# Shaping a nanobody interface against IscA

The starting design was a 118-residue nanobody modelled against IscA, an iron-binding Fe-S cluster assembly protein from Micrococcales. It sat across a short helix near the target's N-terminus and reached onto the neighbouring loops.

Target sequence: MLEPTSVREALASVEPGKQVRVQAALVTEDDVPFLCDSVEDSDPEQCSDPKVEIVGAPIEELGLTERSGELTGEVDIVTTIDDQTATFVGLGSETTTREPP

Starting nanobody: QVKLEESGGGLVQAGGSLRLSCAASGSVDSIGVTGWFRQAPGKEREFVADIYRANGYTYYADSVKGRFTIYRDNYKNTVYLQMNSLKPEDTAVYYCNALGRFDGAEYWGQGTQVTVSS

Folding the sequences together gives this model.
């Protein structure tokens, strides 16, 4: 079971192929999904830096809400991070390679 | 286990420049990111800039992009924040911050005052 981290913590611990569980906001900006630790009080909402683009995430399955043409919500996901891009691995509560029944 | 010591703050006129330094000591190899936050009176502390150990990537708050540059001298274990084109709204106490790459341990400096007069 991976311990949850913030985006800033996840970016601090990057290693090739390392899976990291991130609890963060997910906000789309011009249809591009980003993870961040806080969201600007704006319309549409925007990620505060540091932020990281997330690719491969099942956007429609993450429980996001549409506001002002963009998607926003809190997520708990496992990713790998390379060169400032996070790649989706799975949901945080369901993603480990093995959780014995 | 990591100690951070800021320097370089001061009083400067709008349009001017300052360079802040954050010297790290102790278990410096455990640091995964070093950066700067700032807090103006009556406001919440806000992110300014980060620089990451693994790849040297940098991130900036939108309010400082194009004006501030963060960079690192690994020989001296020191991270710098070059602040150009300073505005009165940059007036704040600037805090150095670091996160550990193994355990997420967080370290703060004591802060250095930057005052930008109009």
């Amino acid at each position: 079971m991976l311990e949850p981290t913030s985006v800033r913590e996840a970016l601090a611990s990057v290693e090739p192929g390392k899976q990291v569980r991130v609890q963060a906001a997910l906000v789309t900006e011009d249809d591009v999904p980003f993870l961040c630790d806080s969201v600007e009080d704006s319309d549409p909402e925007q990620c505060s830096d540091p932020k990281v683009e997330i690719v491969g995430a099942p956007i429609e399955e993450l429980g996001l809400t549409e506001r002002s043409g963009e998607l926003t919500g809190e997520v708990d996901i496992v990713t790998t991070i390379d060169d400032q891009t996070a790649t989706f691995v799975g949901l945080g509560s369901e993603t480990t390679t093995r959780e014995p029944p | 286990q990591v100690k951070l010591e800021e320097s370089g703050g001061g009083l400067v006129q709008a349009g001017g420049s300052l360079r802040l330094s954050c010297a790290a000591s102790g278990s410096v190899d455990s640091i995964g990111v070093t950066g700067w936050f700032r807090q103006a009176p009556g406001k919440e502390r806000e992110f300014v800039a980060d620089i990451y150990r693994a790849n040297g990537y940098t991130y900036y708050a939108d309010s400082v992009k194009g004006r501030f540059t963060i960079y690192r001298d690994n020989y001296k274990n020191t991270v710098y924040l070059q602040m150009n084109s300073l505005k009165p709204e940059d007036t704040a106490v600037y805090y150095c911050n670091a996160l550990g790459r193994f355990d997420g341990a967080e370290y703060w400096g004591q802060g250095t005052q930057v005052t930008v007069s109009s």

Residues are numbered sequentially along each chain, without an antibody numbering scheme. All structures and changes in binding were computed from predicted complexes, and none was measured.

On the target helix, R8 formed a salt bridge with binder D50 and a hydrogen bond with binder N97, while binder F37 and L99 lay against it. Binder L99 also reached target E9, binder V33 met target A12, and binder Y52 covered target L11 and A12.

On the loops, binder Y57 rested on target D83 and Q84, binder Y59 spanned target L11 and P50, and binder F47 lay over target D49 and P50. Target D49 also paired with binder K65, but had the like charge of binder D62 nearby.

## The aromatic face over the target helix

The mutant Y59F/L99Y underperformed the starting design in silico. Y59F removed a hydroxyl from the ring beside target L11 and P50, and L99Y put a larger ring where leucine had fitted against target R8 and E9. The mutant could not be placed reliably, so a lost polar interaction and crowding at the helix both remained possible causes.

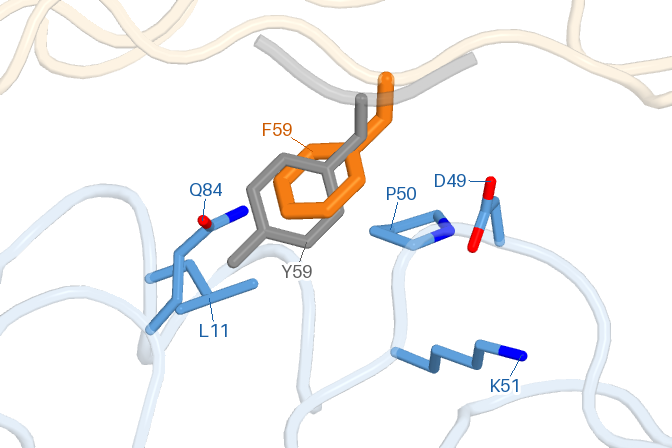
Y59F is shown near target L11, P50 and Q84, with the old side chain in gray, the new one in orange and target residues in blue. Only one of the repeated predictions is pictured each time, with dashes for its possible hydrogen bonds; some don't hold up in repeat predictions, and the text doesn't count them.

Y52M/Y57T was inferior to the starting design by the score. A flexible methionine replaced the ring over target L11 and A12, and a short threonine replaced the ring at target D83 and Q84. No dependable binding geometry emerged, perhaps because CDR2 had given up much of its flat contact surface.

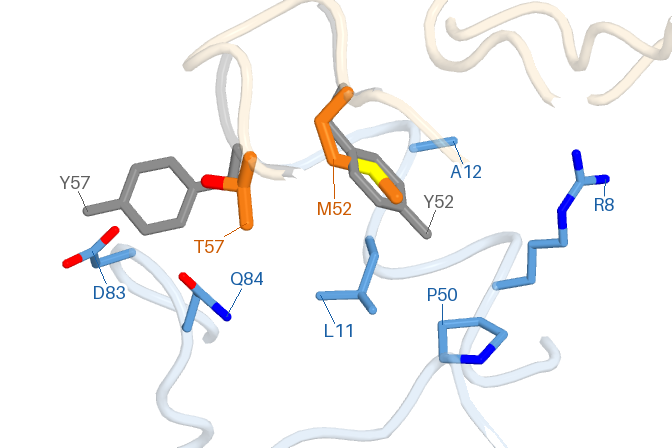
Y52M/Y57T is shown with target L11, A12, D83 and Q84.

G32D/Y52M was expected to be a weaker binder than the starting design. Binder G32 in CDR1 had only grazed target A12, and aspartate added bulk and negative charge near a helix carrying target E9. The complex was uncertain, and with the Y52 ring also gone, neither mutation could be blamed alone.

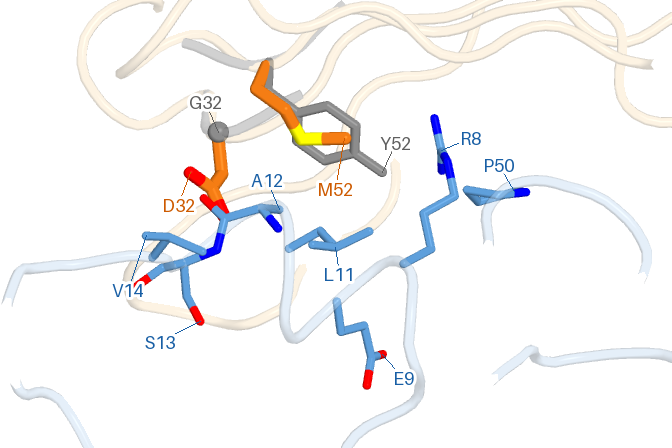
G32D/Y52M is laid onto the starting pose beside target E9, L11 and A12.

G32F/Y57F also underperformed the starting design in silico. A phenyl ring may have been too large for the glycine's place near target A12, while Y57F removed a hydroxyl beside the polar target residues D83 and Q84. Without a trustworthy pose, there were no new contacts to settle the matter.

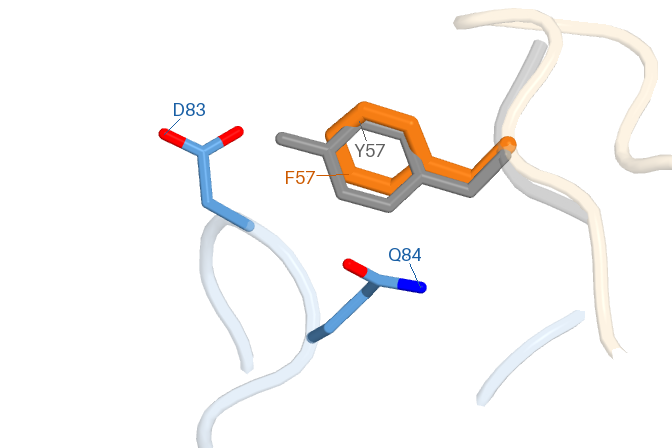
Y57F is overlaid on the starting pose next to target D83 and Q84.

## CDR2 and the acidic turn

By the score, Y52H/Y57D was inferior to the starting design. Histidine offered target L11 and A12 a smaller, more polar ring, and aspartate brought a negative charge to the position facing target D83. Charge repulsion was a reasonable inference, although the model found no convincing placement.

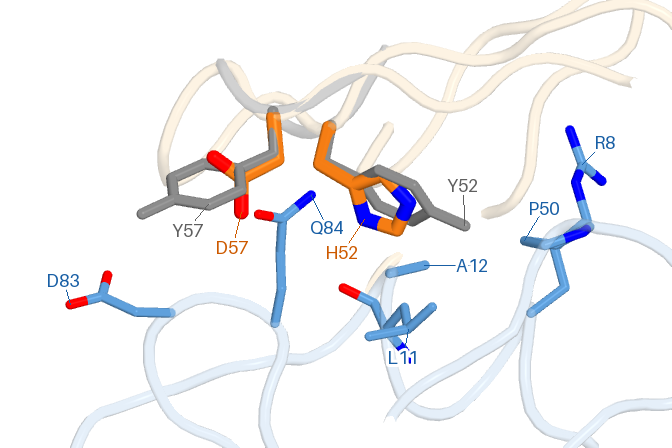
Y52H/Y57D is superimposed on the starting pose with target L11, A12, D83 and Q84.

T34V/Y57W outperformed the starting design in silico by a wide margin. The tryptophan kept the tyrosine's contacts with target D83 and Q84 and extended to target L11, V14 and I81. Its larger indole ring thus covered a hydrophobic patch between the helix and the strand.

Elsewhere, binder Y59 gained a hydrogen bond to the backbone of target K51, and binder D62 no longer sat close to target D49. Binder position 34 made no consistent target contact before or after, so tryptophan was the likelier source of the gain, though an indirect effect of valine could not be excluded. Both mutations were carried forward in the parent sequence, the best design so far.

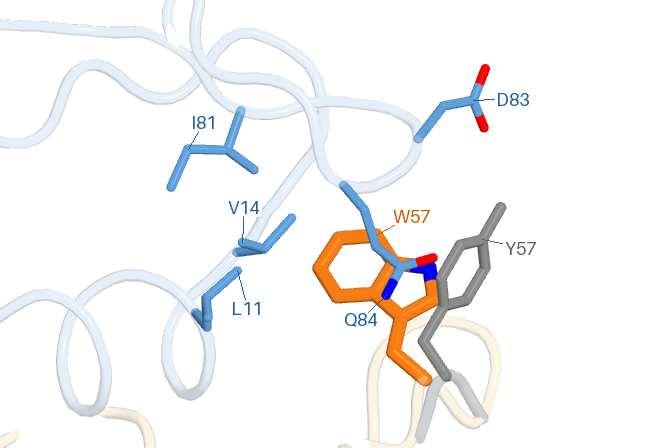
Y57W is shown among target L11, V14, I81, D83 and Q84.

## CDR3 along the helix

F102N/G104Y was superior to the parent sequence by the score. Binder G104 had only brushed target E9, whereas tyrosine lay along target T5, E9 and S13 and formed a hydrogen bond with S13. Residues spaced four apart line up on roughly one side of a helix, offering a strip that a ring can cover.

Binder position 102 had no lasting contact with the target in either form, so the contacts did not reveal its role. Binder D62 moved back near target D49. Both mutations joined the parent sequence.

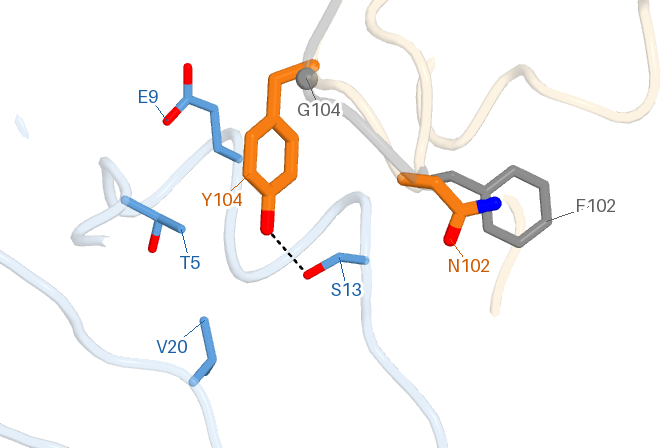
F102N/G104Y is shown with target T5, E9, S13 and V20.

## The rings around target L11

Y52W/T58L was expected to be a much weaker binder than this parent sequence. Binder Y52 had fitted over target L11 and A12, while binder T58 had made only glancing contact with target Q84. The mutant had no well-defined pose. Tryptophan may have been too bulky at position 52, although the change at position 58 could also have disturbed CDR2.

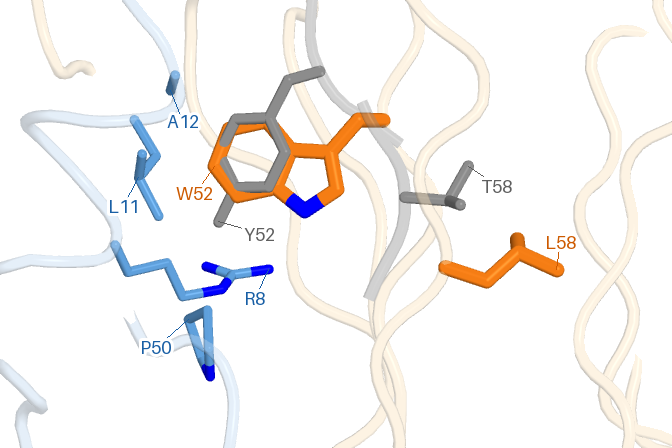
Y52W/T58L is shown with target R8, L11, A12 and P50.

Y52D/Y59T greatly underperformed the parent sequence in silico. Aspartate put a charge where the ring had covered nonpolar target L11 and A12. Threonine was probably too short to replace binder Y59, which by now touched target L11, D49 and P50 and hydrogen-bonded to target Q84. The resulting complex was too uncertain to interpret.

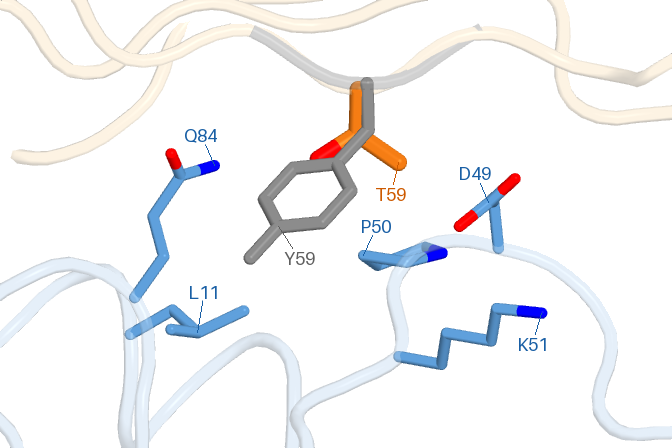
Y59T is laid onto the parent pose near target L11, D49, P50 and Q84.

## The two flanks of the interface

W57L/Y104G was far inferior to the parent sequence by the score. Binder W57 had spread across target L11, V14 and the stretch from I81 to Q84, but leucine reached only Q84. Glycine gave up the contacts with target T5, E9 and S13. Binder D62 moved away from target D49, which evidently did not compensate. The shrunken footprint suggested that position 57 needed breadth as well as hydrophobicity, though the two losses were not tested separately.

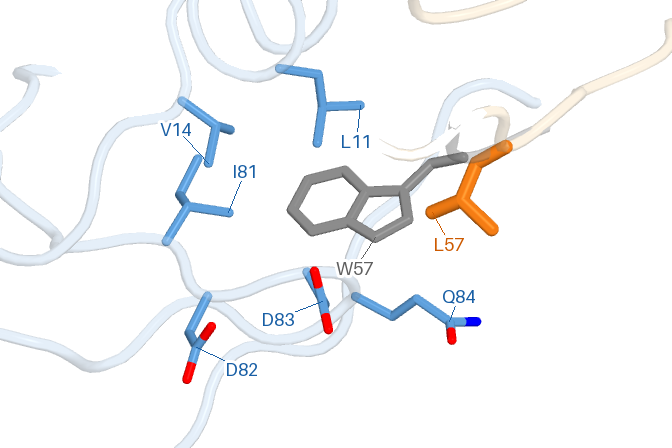
W57L is shown against target L11, V14 and I81 through Q84.

N55R/Y104F was expected to be a stronger binder than the parent sequence. Binder N55 had had no stable partner, whereas the long, positive arginine formed salt bridges with target D82 and D83. Phenylalanine still covered target T5, E9 and S13 but lost the hydrogen bond to S13, and binder Y59 settled against target Q84.

Charge pairing plausibly drove the gain, and the hydroxyl at position 104 appeared dispensable in this combination. Both mutations entered the parent sequence.

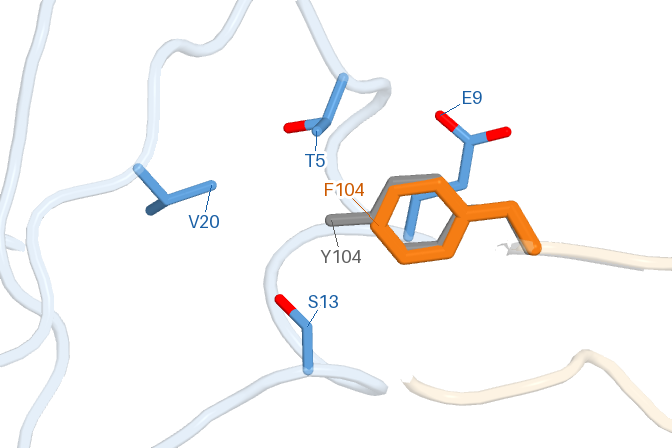
Y104F is shown beside target T5, E9, S13 and V20.

## Charge pairs and their neighbours

D50R/W57L underperformed the updated parent sequence heavily in silico. D50R replaced the salt-bridge partner of target R8 with another positive charge, and W57L again removed the broad ring over target L11, V14 and I81. No credible pose was found. Since the earlier mutant containing W57L had retained one, repulsion from target R8 may have added to the damage.

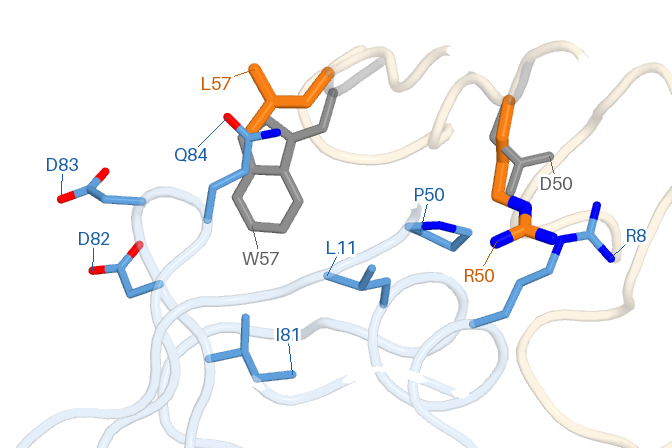
D50R/W57L is overlaid on the parent pose with target R8, L11 and I81 through Q84.

Y52W/Y59K was far inferior to the parent sequence by the score. It enlarged the ring over target L11 and A12 and removed binder Y59, which had hydrogen-bonded to target Q84 and the backbone of target K51. Lysine might in principle have paired with target D49, but it lacked a flat face for target L11 and P50. The model could not settle on an arrangement.

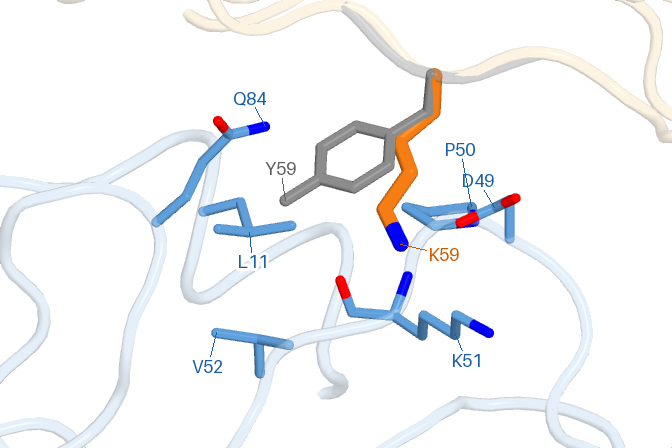
Y59K is superimposed on the parent pose near target L11, D49, P50, K51 and Q84.

For G32S/R55Y, the expectation was much weaker binding than for the parent sequence. Neutral tyrosine could not reproduce the salt bridges to target D82 and D83, and serine added a side chain close to target A12. The pose became unreliable. Earlier designs had docked with neutral N55, so the ring's bulk or the loss of glycine may have mattered beyond the lost charge.

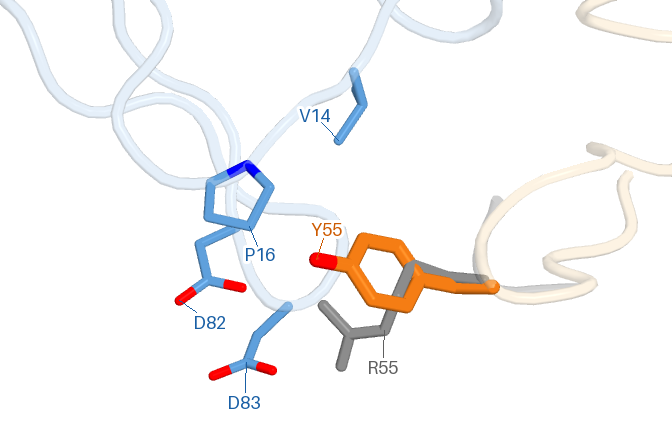
R55Y is laid onto the parent pose beside target V14, P16, D82 and D83.

## Side chains lining the helix

L99F/F104W strongly underperformed the parent sequence in silico. Binder F99 still met target R8 and E9, and binder W104 still covered target T5, E9 and S13, even adding a hydrogen bond to the E9 backbone. Binder Y59 no longer lay snugly against target Q84, but these contacts did not explain so large a drop.

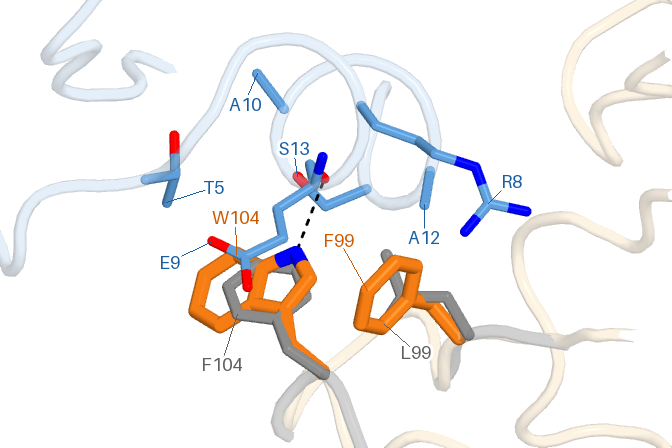
L99F/F104W is shown along target T5, R8, E9 and S13.

Y52W/R55Y was expected to be a far weaker binder than the parent sequence. It combined a larger ring at target L11 and A12 with removal of the charge facing target D82 and D83, and it gave no reliable complex. Each mutation had already appeared in an unsuccessful pair, consistent with both being unfavourable.

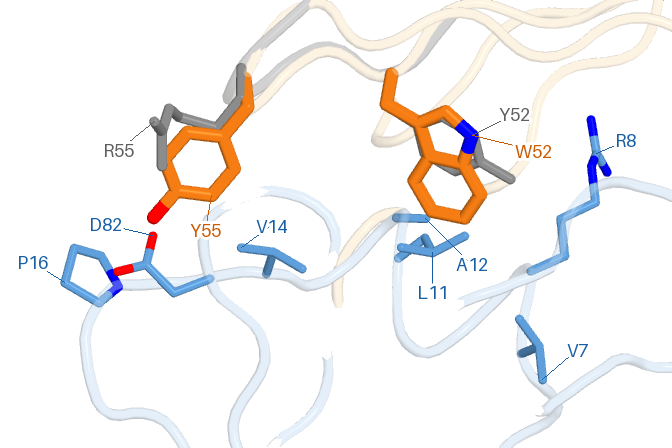
Y52W/R55Y is overlaid on the parent pose with target L11, A12, V14 and D82.

## What IscA wants from a binder

The best design overall was T34V/N55R/Y57W/F102N/G104F. It was far superior to the starting design by the score, and its interface was predicted with confidence.

Final nanobody: QVKLEESGGGLVQAGGSLRLSCAASGSVDSIGVVGWFRQAPGKEREFVADIYRARGWTYYADSVKGRFTIYRDNYKNTVYLQMNSLKPEDTAVYYCNALGRNDFAEYWGQGTQVTVSS

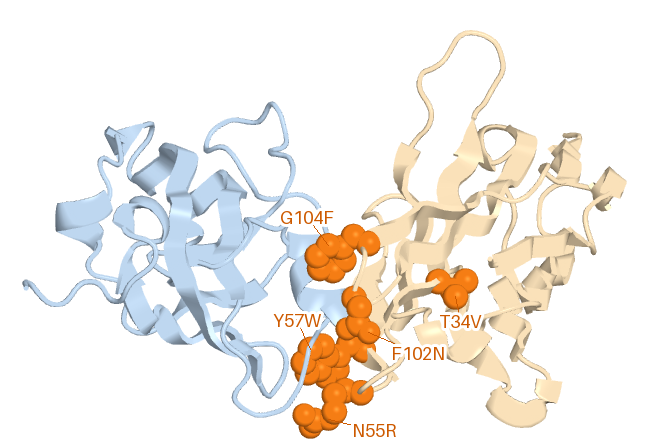
The final complex is shown with the target in pale blue, the binder in pale orange and the side chains that differ from the start as orange spheres.

The predictions favored a broad tryptophan at binder position 57 to cover target L11, V14 and I81, an arginine at position 55 to pair with target D82 and D83, and a phenylalanine or tyrosine at position 104 along target T5, E9 and S13. They also favored keeping binder Y52 and Y59 around target L11, and the acidic binder D50 with a compact L99 beside target R8. Binder V34 and N102 were carried along without a clear role at the interface.

Because mutations came in pairs, these preferences remained inferences. The predictions argued against a small side chain at binder position 57, a positive charge facing target R8, and simultaneous enlargement of binder positions 99 and 104. Every mutant that replaced binder G32, Y52 or Y59 underperformed. Overall, they favored preserving the fitted centre over the helix while adding aromatic coverage and complementary charge at its edges.